Designing a minibinder for a nuclear transport factor 2 family protein

A site that mixes aromatic rings with charged side chains sets a binder two chemical tasks: covering nonpolar surface, and supplying partners for the polar groups it takes out of water. The site studied here, on a nuclear transport factor 2 family protein from Chloroflexota, combined tyrosines and tryptophans with acidic and basic residues. All structures and outcomes below were predicted by computer, and none was tested at the bench.

Target, possibly one domain of a larger protein: MITNESVSLWLANYVEAWKSYDPDAIGALFSEDAHYYYSPYSEPLEGRETIVASWLENRDKAGTYTAEYRVIATNGNLVVTSGRSSYFEDDGKTLVREYDNVFVIEFDDTGKCSLFKEWYMKNPNNKA

Starting binder, 75 residues: PPAKDLTDEQLEEALERFVRRMEASGRRYSLREAFRRALARYAINYQDDRLLRRAWRYLREHLPGAEGSDDDFPF

In silico complex, binder last:
Amino acid sequence: MITNESVSLWLANYVEAWKSYDPDAIGALFSEDAHYYYSPYSEPLEGRETIVASWLENRDKAGTYTAEYRVIATNGNLVVTSGRSSYFEDDGKTLVREYDNVFVIEFDDTGKCSLFKEWYMKNPNNKA
Amino acid sequence: PPAKDLTDEQLEEALERFVRRMEASGRRYSLREAFRRALARYAINYQDDRLLRRAWRYLREHLPGAEGSDDDFPF
């Protein structure tokens, strides 16, 4: 049974795996047969190996982004989160773009993500 | 991580790799299915209409056996 605490830890691990791009850290987030949607309009990535490969093929440059996510609703093993990711120039300070998002996540009995869906929206006003 | 804001050159490089993967897999996809999988594989920003339409046209022109028109474009 998932809890807000276990989901918050999973979200922290998600951000750390993203920062490190360690394939084992990325893989540890997902069940073997997980389905992963970068958006609602695409086919899912199917399976842990495909998800890991996709993250590694689409790397964000180290030190140029931040992200924060929080649980906003749960129903059994189904969780909804909201959050924001922000991207910066190489100085790590000058905002280039940012996204608000919602995650819909299902967890399996071992606490791994078996379904991940992101709805995201790019801030259209990326200028000061 | 959110979808990517690719340049035209980066998009075409990604889609060239994608077409090669589709050919090597031996699986057949409609143009719509191939498009959705490319969006997923390369985290293409679904909110960028120009980028989406460029990706669609690239796949139509380069994916063997794909059929579809711009009227079939899902966005």
């Amino acid at each position: 049974m998932i809890t807000n605490e276990s989901v918050s830890l999973w979200l922290a691990n998600y951000v750390e795996a993203w920062k490190s791009y360690d394939p084992d850290a990325i893989g540890a987030l997902f069940s073997e047969d997980a389905h992963y949607y970068y958006s609602p309009y695409s086919e899912p990535l199917e399976g842990r190996e495909t998800i890991v490969a996709s993250w590694l093929e689409n790397r964000d440059k180290a030190g140029t982004y931040t992200a924060e996510y929080r649980v906003i609703a749960t129903n059994g093993n189904l969780v909804v989160t909201s959050g924001r990711s922000s991207y910066f120039e190489d100085d790590g300070k000058t905002l280039v773009r940012e996204y608000d998002n919602v995650f819909v996540i299902e967890f399996d009995d071992t606490g791994k993500c078996s379904l991940f869906k992101e709805w995201y929206m790019k801030n259209p006003n990326n200028k000061a | 991580p959110p979808a990517k804001d690719l340049t035209d050159e980066q998009l075409e490089e990604a889609l060239e790799r994608f077409v090669r993967r589709m050919e090597a897999s031996g699986r057949r996809y409609s143009l719509r299915e191939a498009f959705r999988r490319a969006l997923a594989r390369y985290a293409i920003n679904y909110q960028d209409d120009r980028l989406l339409r460029r990706a669609w046209r690239y796949l139509r022109e380069h994916l063997p056996g794909a059929e579809g028109s711009d009227d079939d474009f899902p966005f």

The binder's N-terminal loop began with P1 against target Y14, W18 and W55, and P2 against target W18, Y87 and Y99. Binder K4 and D5 formed salt bridges nearby. The second helix met target E43, S54, E57 and N58, and the following loop ran along target Y120. Each new design was made from, and compared with, the best so far, called the working design.

1. L6Y with R37K ranked higher. Neither original binder residue had a steady contact. In the N-terminal loop, Y6 now hydrogen-bonded to target N58, while K37 in the second helix formed a salt bridge with target E43. Either new polar pairing could have helped, and both substitutions entered the working design.

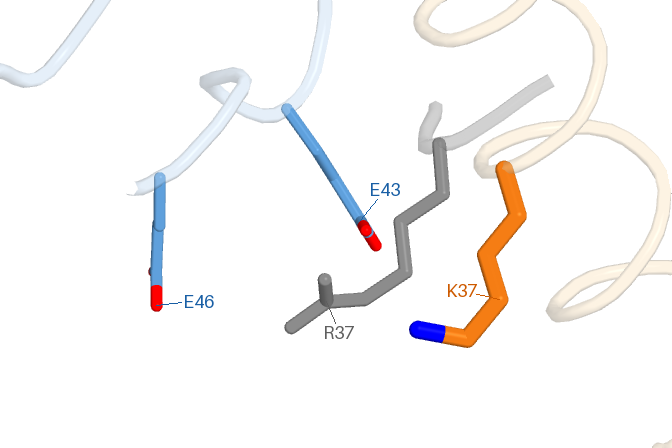
R37K beside target E43 and E46, with the old side chain gray, the new one orange and target residues blue. In every panel, a dashed line is a polar contact in that particular model; some don't hold up in repeat predictions, and the text doesn't count them.

2. K4Y was predicted to be harmful. The lysine had packed against target N58, hydrogen-bonded to its backbone and paired with target D60. Tyrosine only grazed target D60 and R97, and binder P1 lost contact with target Y14. A neutral ring apparently could not replace a flexible, positively charged chain, so K4 stayed.

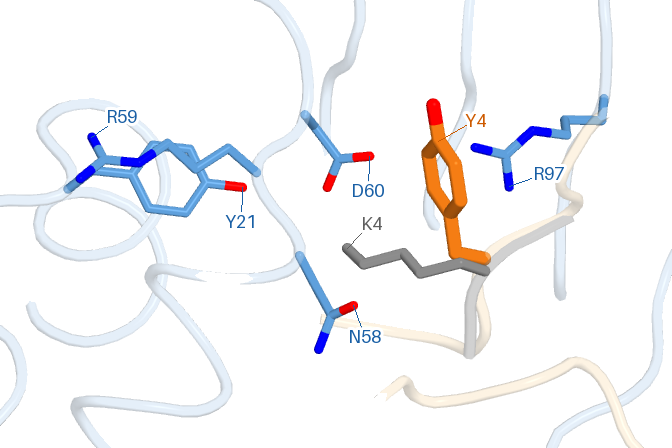
K4Y with target N58, R59, D60 and R97.

3. P2S with A40R had a negative predicted effect. Serine gained hydrogen bonds to target S85 and Y87 but gave up proline's packing on target W18. In the second helix, R40 formed a salt bridge with target E43, while binder K37 lost its own and R36 lost its packing there. The arginine may simply have displaced its neighbors. Neither substitution was kept.

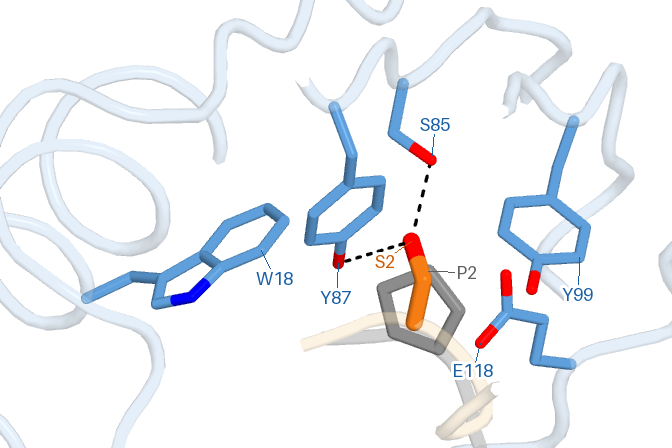
P2S among target W18, S85, Y87, Y99 and E118.

4. Y6N, Y42D and Q47I together ranked far lower. No reliable placement of the binder emerged, so new contacts could not be read. Previously, binder Y6 had hydrogen-bonded to target N58, Y42 to target E57, and Q47 to the backbone of target Y120. Aspartate might be repelled by that glutamate, and isoleucine has no polar side-chain group, but the cause could not be isolated. All were discarded.

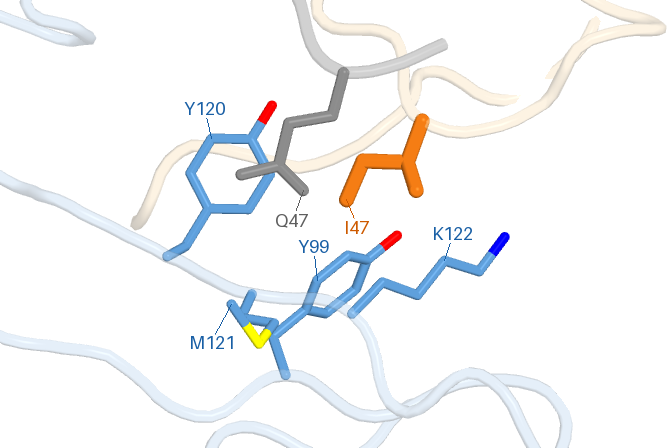
Q47I near target Y99, Y120, M121 and K122.

5. The predicted effect of D5Q was negative. Aspartate had formed salt bridges with target R97 and K122 and a hydrogen bond with target Y99. Glutamine merely rested against R97, and binder N45 also lost its hydrogen bond to target Y120. This basic patch seemed to prefer a carboxylate to a neutral amide, and D5 remained.

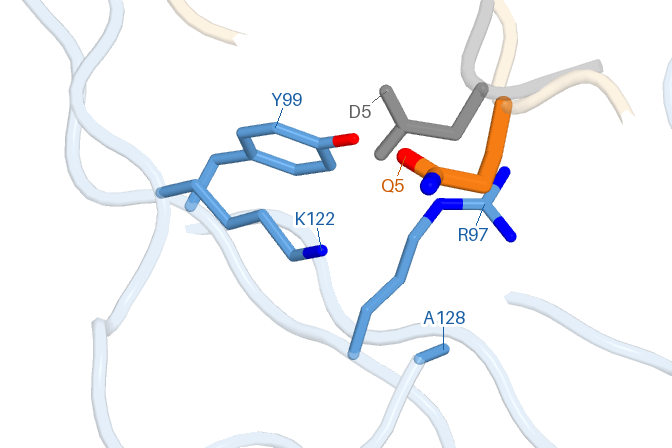
D5Q with target R97, Y99 and K122.

6. P1G, K37R and Y46R were predicted to be very harmful in combination. The complex had no dependable arrangement. Glycine removed the ring that had lain against target Y14, W18 and W55, and R46 replaced a tyrosine that had covered target S39, P40, Y41 and Y120. Either loss was a plausible cause, alongside the return to arginine at binder position 37. The set was dropped.

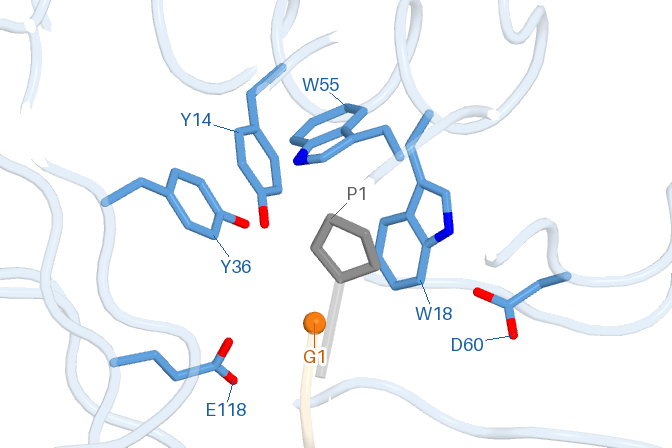
P1G among target Y14, W18, Y36 and W55.

7. A design carrying P1V, D5E and R36Y ranked lower. Valine packed on target W18, Y38 and W55, and its backbone hydrogen-bonded to target Y14 and E118. Binder E5 kept the bonds to target Y99 and K122 but lost the salt bridge to R97, while Y36 packed on target E43 as arginine had. Binder N45 and Q47 also lost contacts with target Y120, which may have outweighed the gains. Nothing was retained.

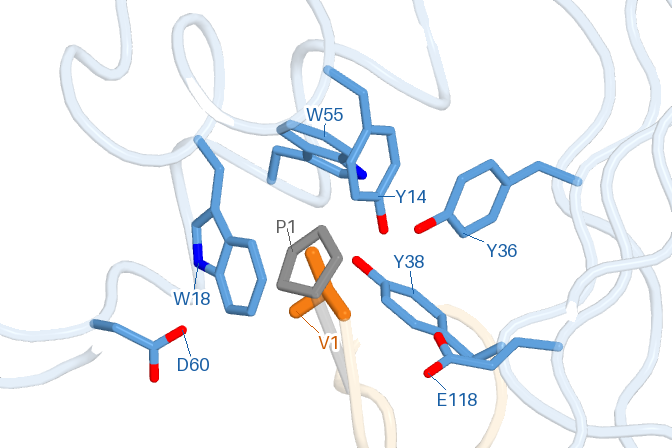
P1V with target Y14, W18, Y38, W55 and E118.

8. P1L with R21L was predicted to be harmless, ranking about level with the working design. Leucine at the N-terminus kept proline's aromatic partners, added target Y38 and made backbone hydrogen bonds to target Y14, Y36 and E118. In the first helix, L21 gave up the salt bridge to target E57, and binder D5, N45 and Y46 lost contacts too. Gains and losses may have cancelled, and the working design stood.

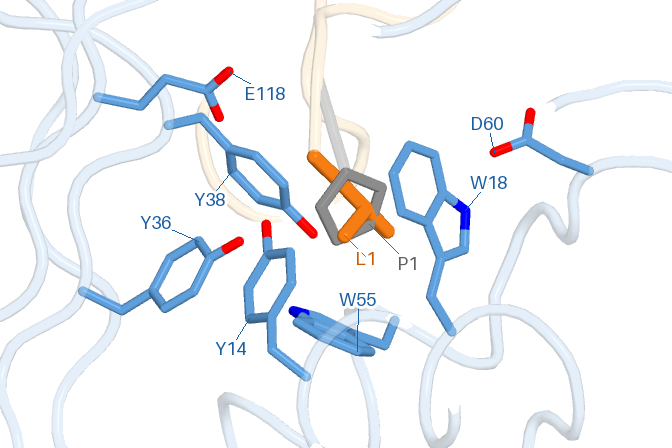
P1L with target Y14, W18, Y36, Y38, W55 and E118.

9. R41P, Y42R and Y46F had a negative predicted effect. Binder position 41 lost its salt bridge to target E57 and its backbone hydrogen bond to N58, although R42 now paired with E57. Binder F46 kept the backbone bond to target Y120 but stopped packing on it, and the N-terminal loop shed contacts. Proline, which lacks a backbone NH, may have disturbed the second helix. The substitutions were set aside.

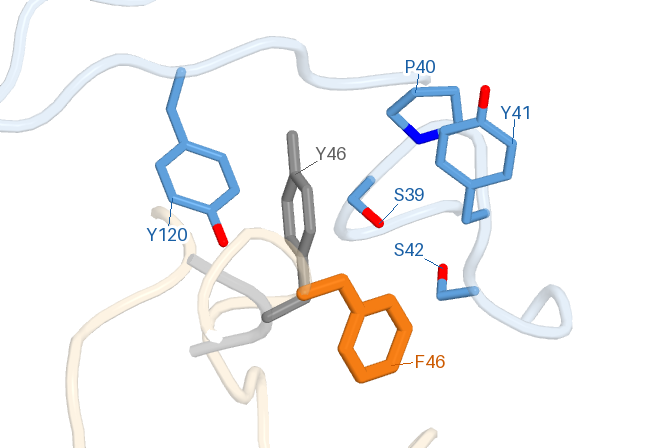
Y46F beside target S39, P40, Y41, S42 and Y120.

10. R17L ranked lower. Arginine in the first helix had only brushed target E57, whereas leucine packed against it. Meanwhile, binder P1 lost target Y14, and binder Y46 lost target P40 and Y120. A nonpolar group was probably a poor neighbor for the carboxylate, though the distant losses may also have mattered. R17 stayed.

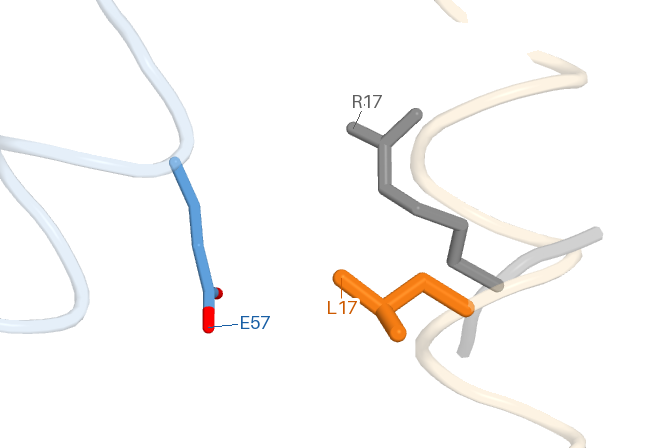
R17L next to target E57.

11. Y42A was predicted to be helpful. This removed a hydrogen bond from the second helix to target E57 and left an alanine in marginal contact with target N58. The contacts did not explain the improvement, although alanine's preference for helices may have contributed. A42 joined the working design.

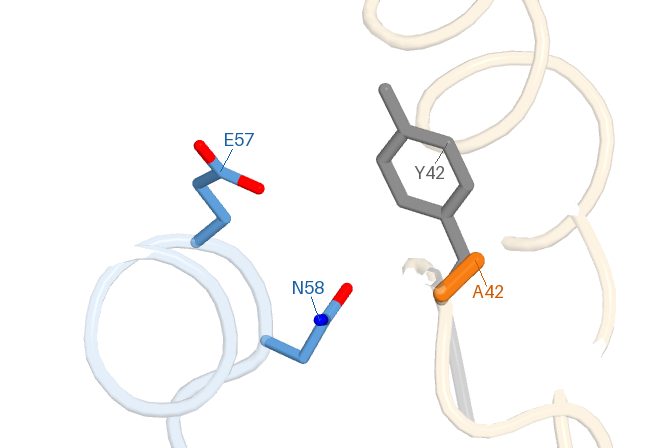
Y42A near target E57 and N58.

12. The predicted effect of P1S, D5E and R21M was strongly negative. Serine made backbone hydrogen bonds to target Y14 and E118 but no longer packed on Y14 or W55, and binder P2 lost target W18. Binder E5 again lacked the salt bridge to target R97, and M21 lost the one to target E57. Poorer coverage of the aromatic rings may have compounded the lost charge pairs. None was adopted.

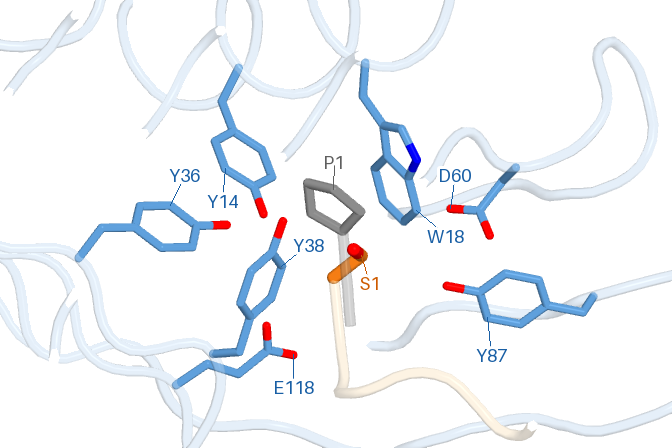
P1S among target Y14, W18, Y38 and E118.

13. K4E ranked far lower. Glutamate still packed on target N58, but it lost the hydrogen bond to that residue's backbone and put a negative charge beside target D60. Turning an attraction into a repulsion was the likely cause, and the lysine was retained.

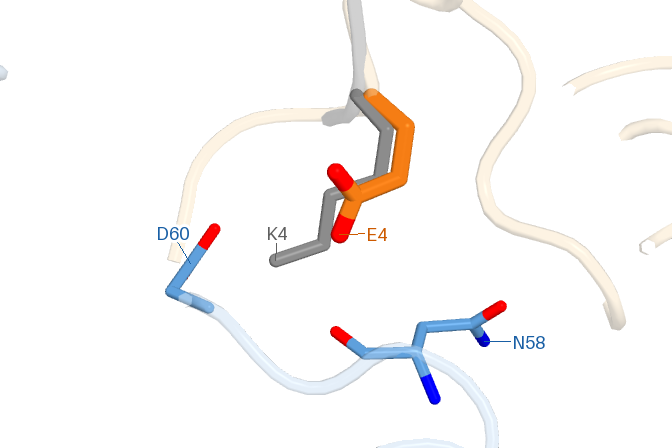
K4E with target N58 and D60.

14. D5L with R41L was predicted to be harmful. Binder L5 only packed on target K122, giving up aspartate's salt bridges and hydrogen bond. Binder L41 preserved the packing on target L45 and the backbone bonds to target S54 and N58, but lost the salt bridge to E57. Design 5 suggested that losing the aspartate could account for the decline, leaving the effect of L41 unknown. Both were rejected.

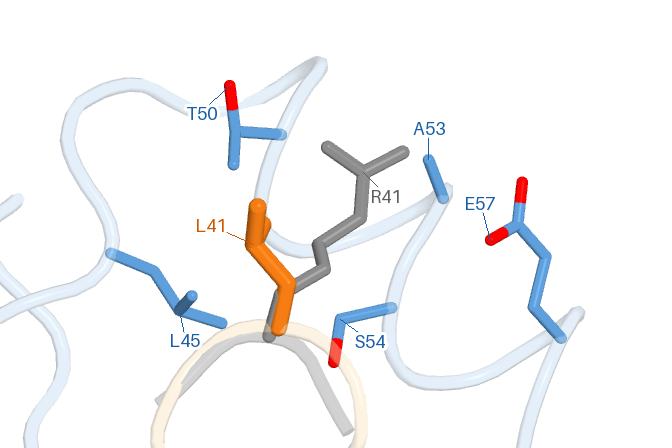
R41L against target L45, T50, A53, S54 and E57.

15. K4S had a large negative predicted effect. The short serine scarcely reached target N58 and made no link to D60, while binder D5 lost its hydrogen bond to target Y99. Since serine carries no charge, repulsion was not needed for a steep decline. Lysine's reach and positive charge both seemed useful, and it stayed.

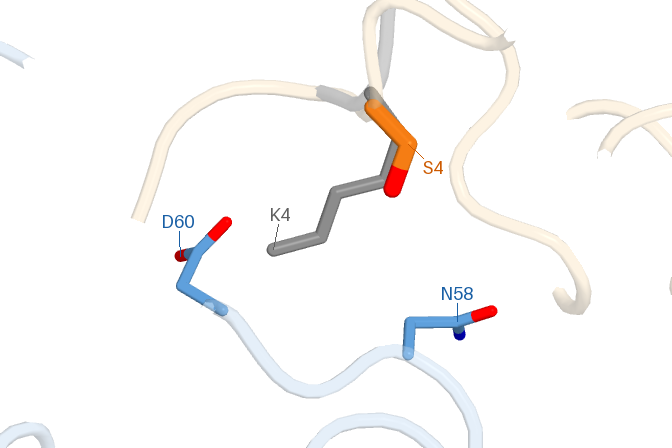
K4S near target N58 and D60.

16. P1L, P2Q and R41F together ranked higher. Leucine made the same broad contacts as in design 8, and binder Q2 exchanged packing on target W18 for Y120. Binder F41 lost the salt bridge to target E57 but kept its backbone bonds and spread across target L45, T50, A53, S54 and E57. The flat ring plausibly suited this surface, although its contribution was not isolated. All were carried forward.

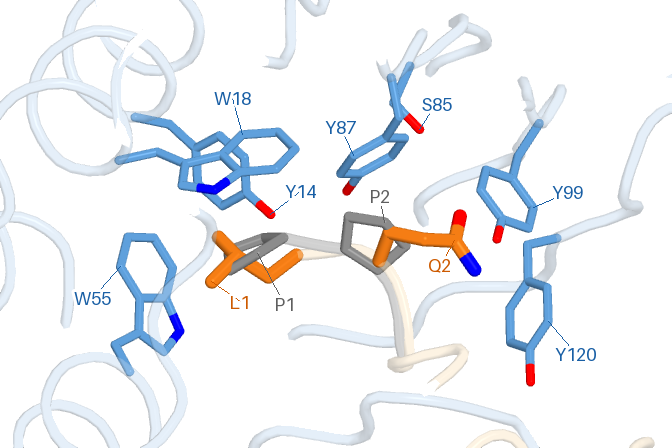
P1L and P2Q with target Y14, W18, W55, Y87, Y99 and Y120.

17. The predicted effect of L1P, L39T and D48N was positive. Restoring proline sacrificed leucine's backbone hydrogen bonds and its contact with target Y38, but kept the packing on target Y14, W18 and W55. Neither binder T39, in the second helix, nor N48, in the following loop, had a steady contact. Binder Y46 and Q47 regained hydrogen bonds to target Y120, suggesting a better-seated loop. This became the working design.

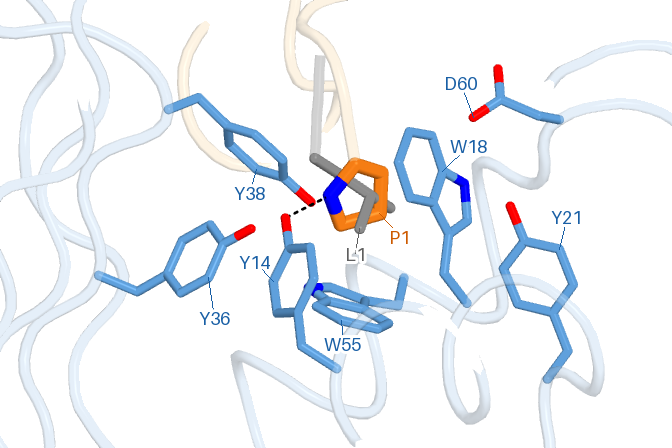
L1P among target Y14, W18, Y38 and W55.

18. A43G left the ranking about unchanged. Without its methyl group, this binder loop residue only skimmed target Y38. Binder Q2 gained target W18 and N101 but lost Y120, and binder D5 lost its salt bridge to target K122. These shifts brought no clear net benefit, so A43 remained.

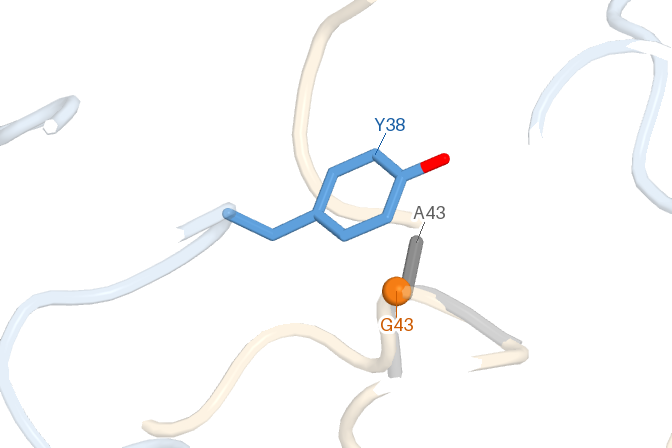
A43G beside target Y38.

Design 17 was the best overall and ranked far higher than the start, with a confidently predicted interface. It carried P2Q, L6Y, R37K, L39T, R41F, Y42A and D48N.

Final binder: PQAKDYTDEQLEEALERFVRRMEASGRRYSLREAFRKATAFAAINYQNDRLLRRAWRYLREHLPGAEGSDDDFPF

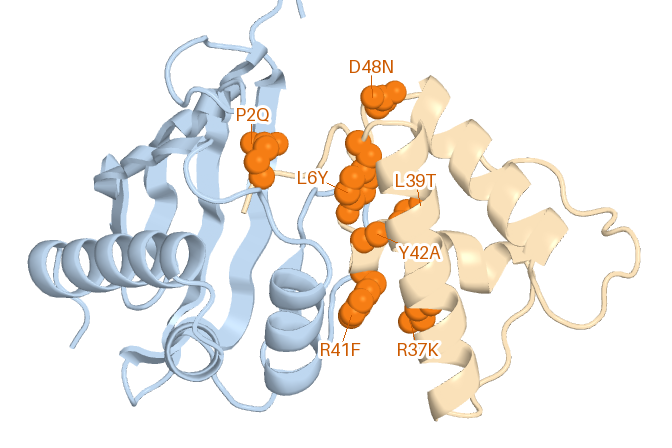
The final complex, with the target pale blue, the binder pale orange and side chains that differ from the start shown as orange spheres.

The predictions favored an interface anchored by the binder's N-terminal loop. Position 1 suited proline or leucine against target Y14, W18 and W55, while glycine and serine appeared only in much poorer designs. The clearest preferences were lysine at binder position 4, reaching target N58 and D60, and aspartate at position 5, facing target Y99 and the basic patch around K122. An acid or a short polar residue at position 4 was especially unfavorable.

Elsewhere on the binder, the predictions favored arginine over leucine at position 17, near target E57, and alanine over tyrosine at position 42. With less certainty, because they arrived in groups, they supported Q2 beside target Y87, Y6 bonding to target N58, K37 pairing with target E43, and F41 covering the surface from target L45 to E57. The best design also held binder N45, Y46 and Q47 against target Y120. Extra hydrogen bonds did not reliably raise the ranking, and the predictions argued against adding local contacts at the expense of the N-terminal charge pairs or this loop.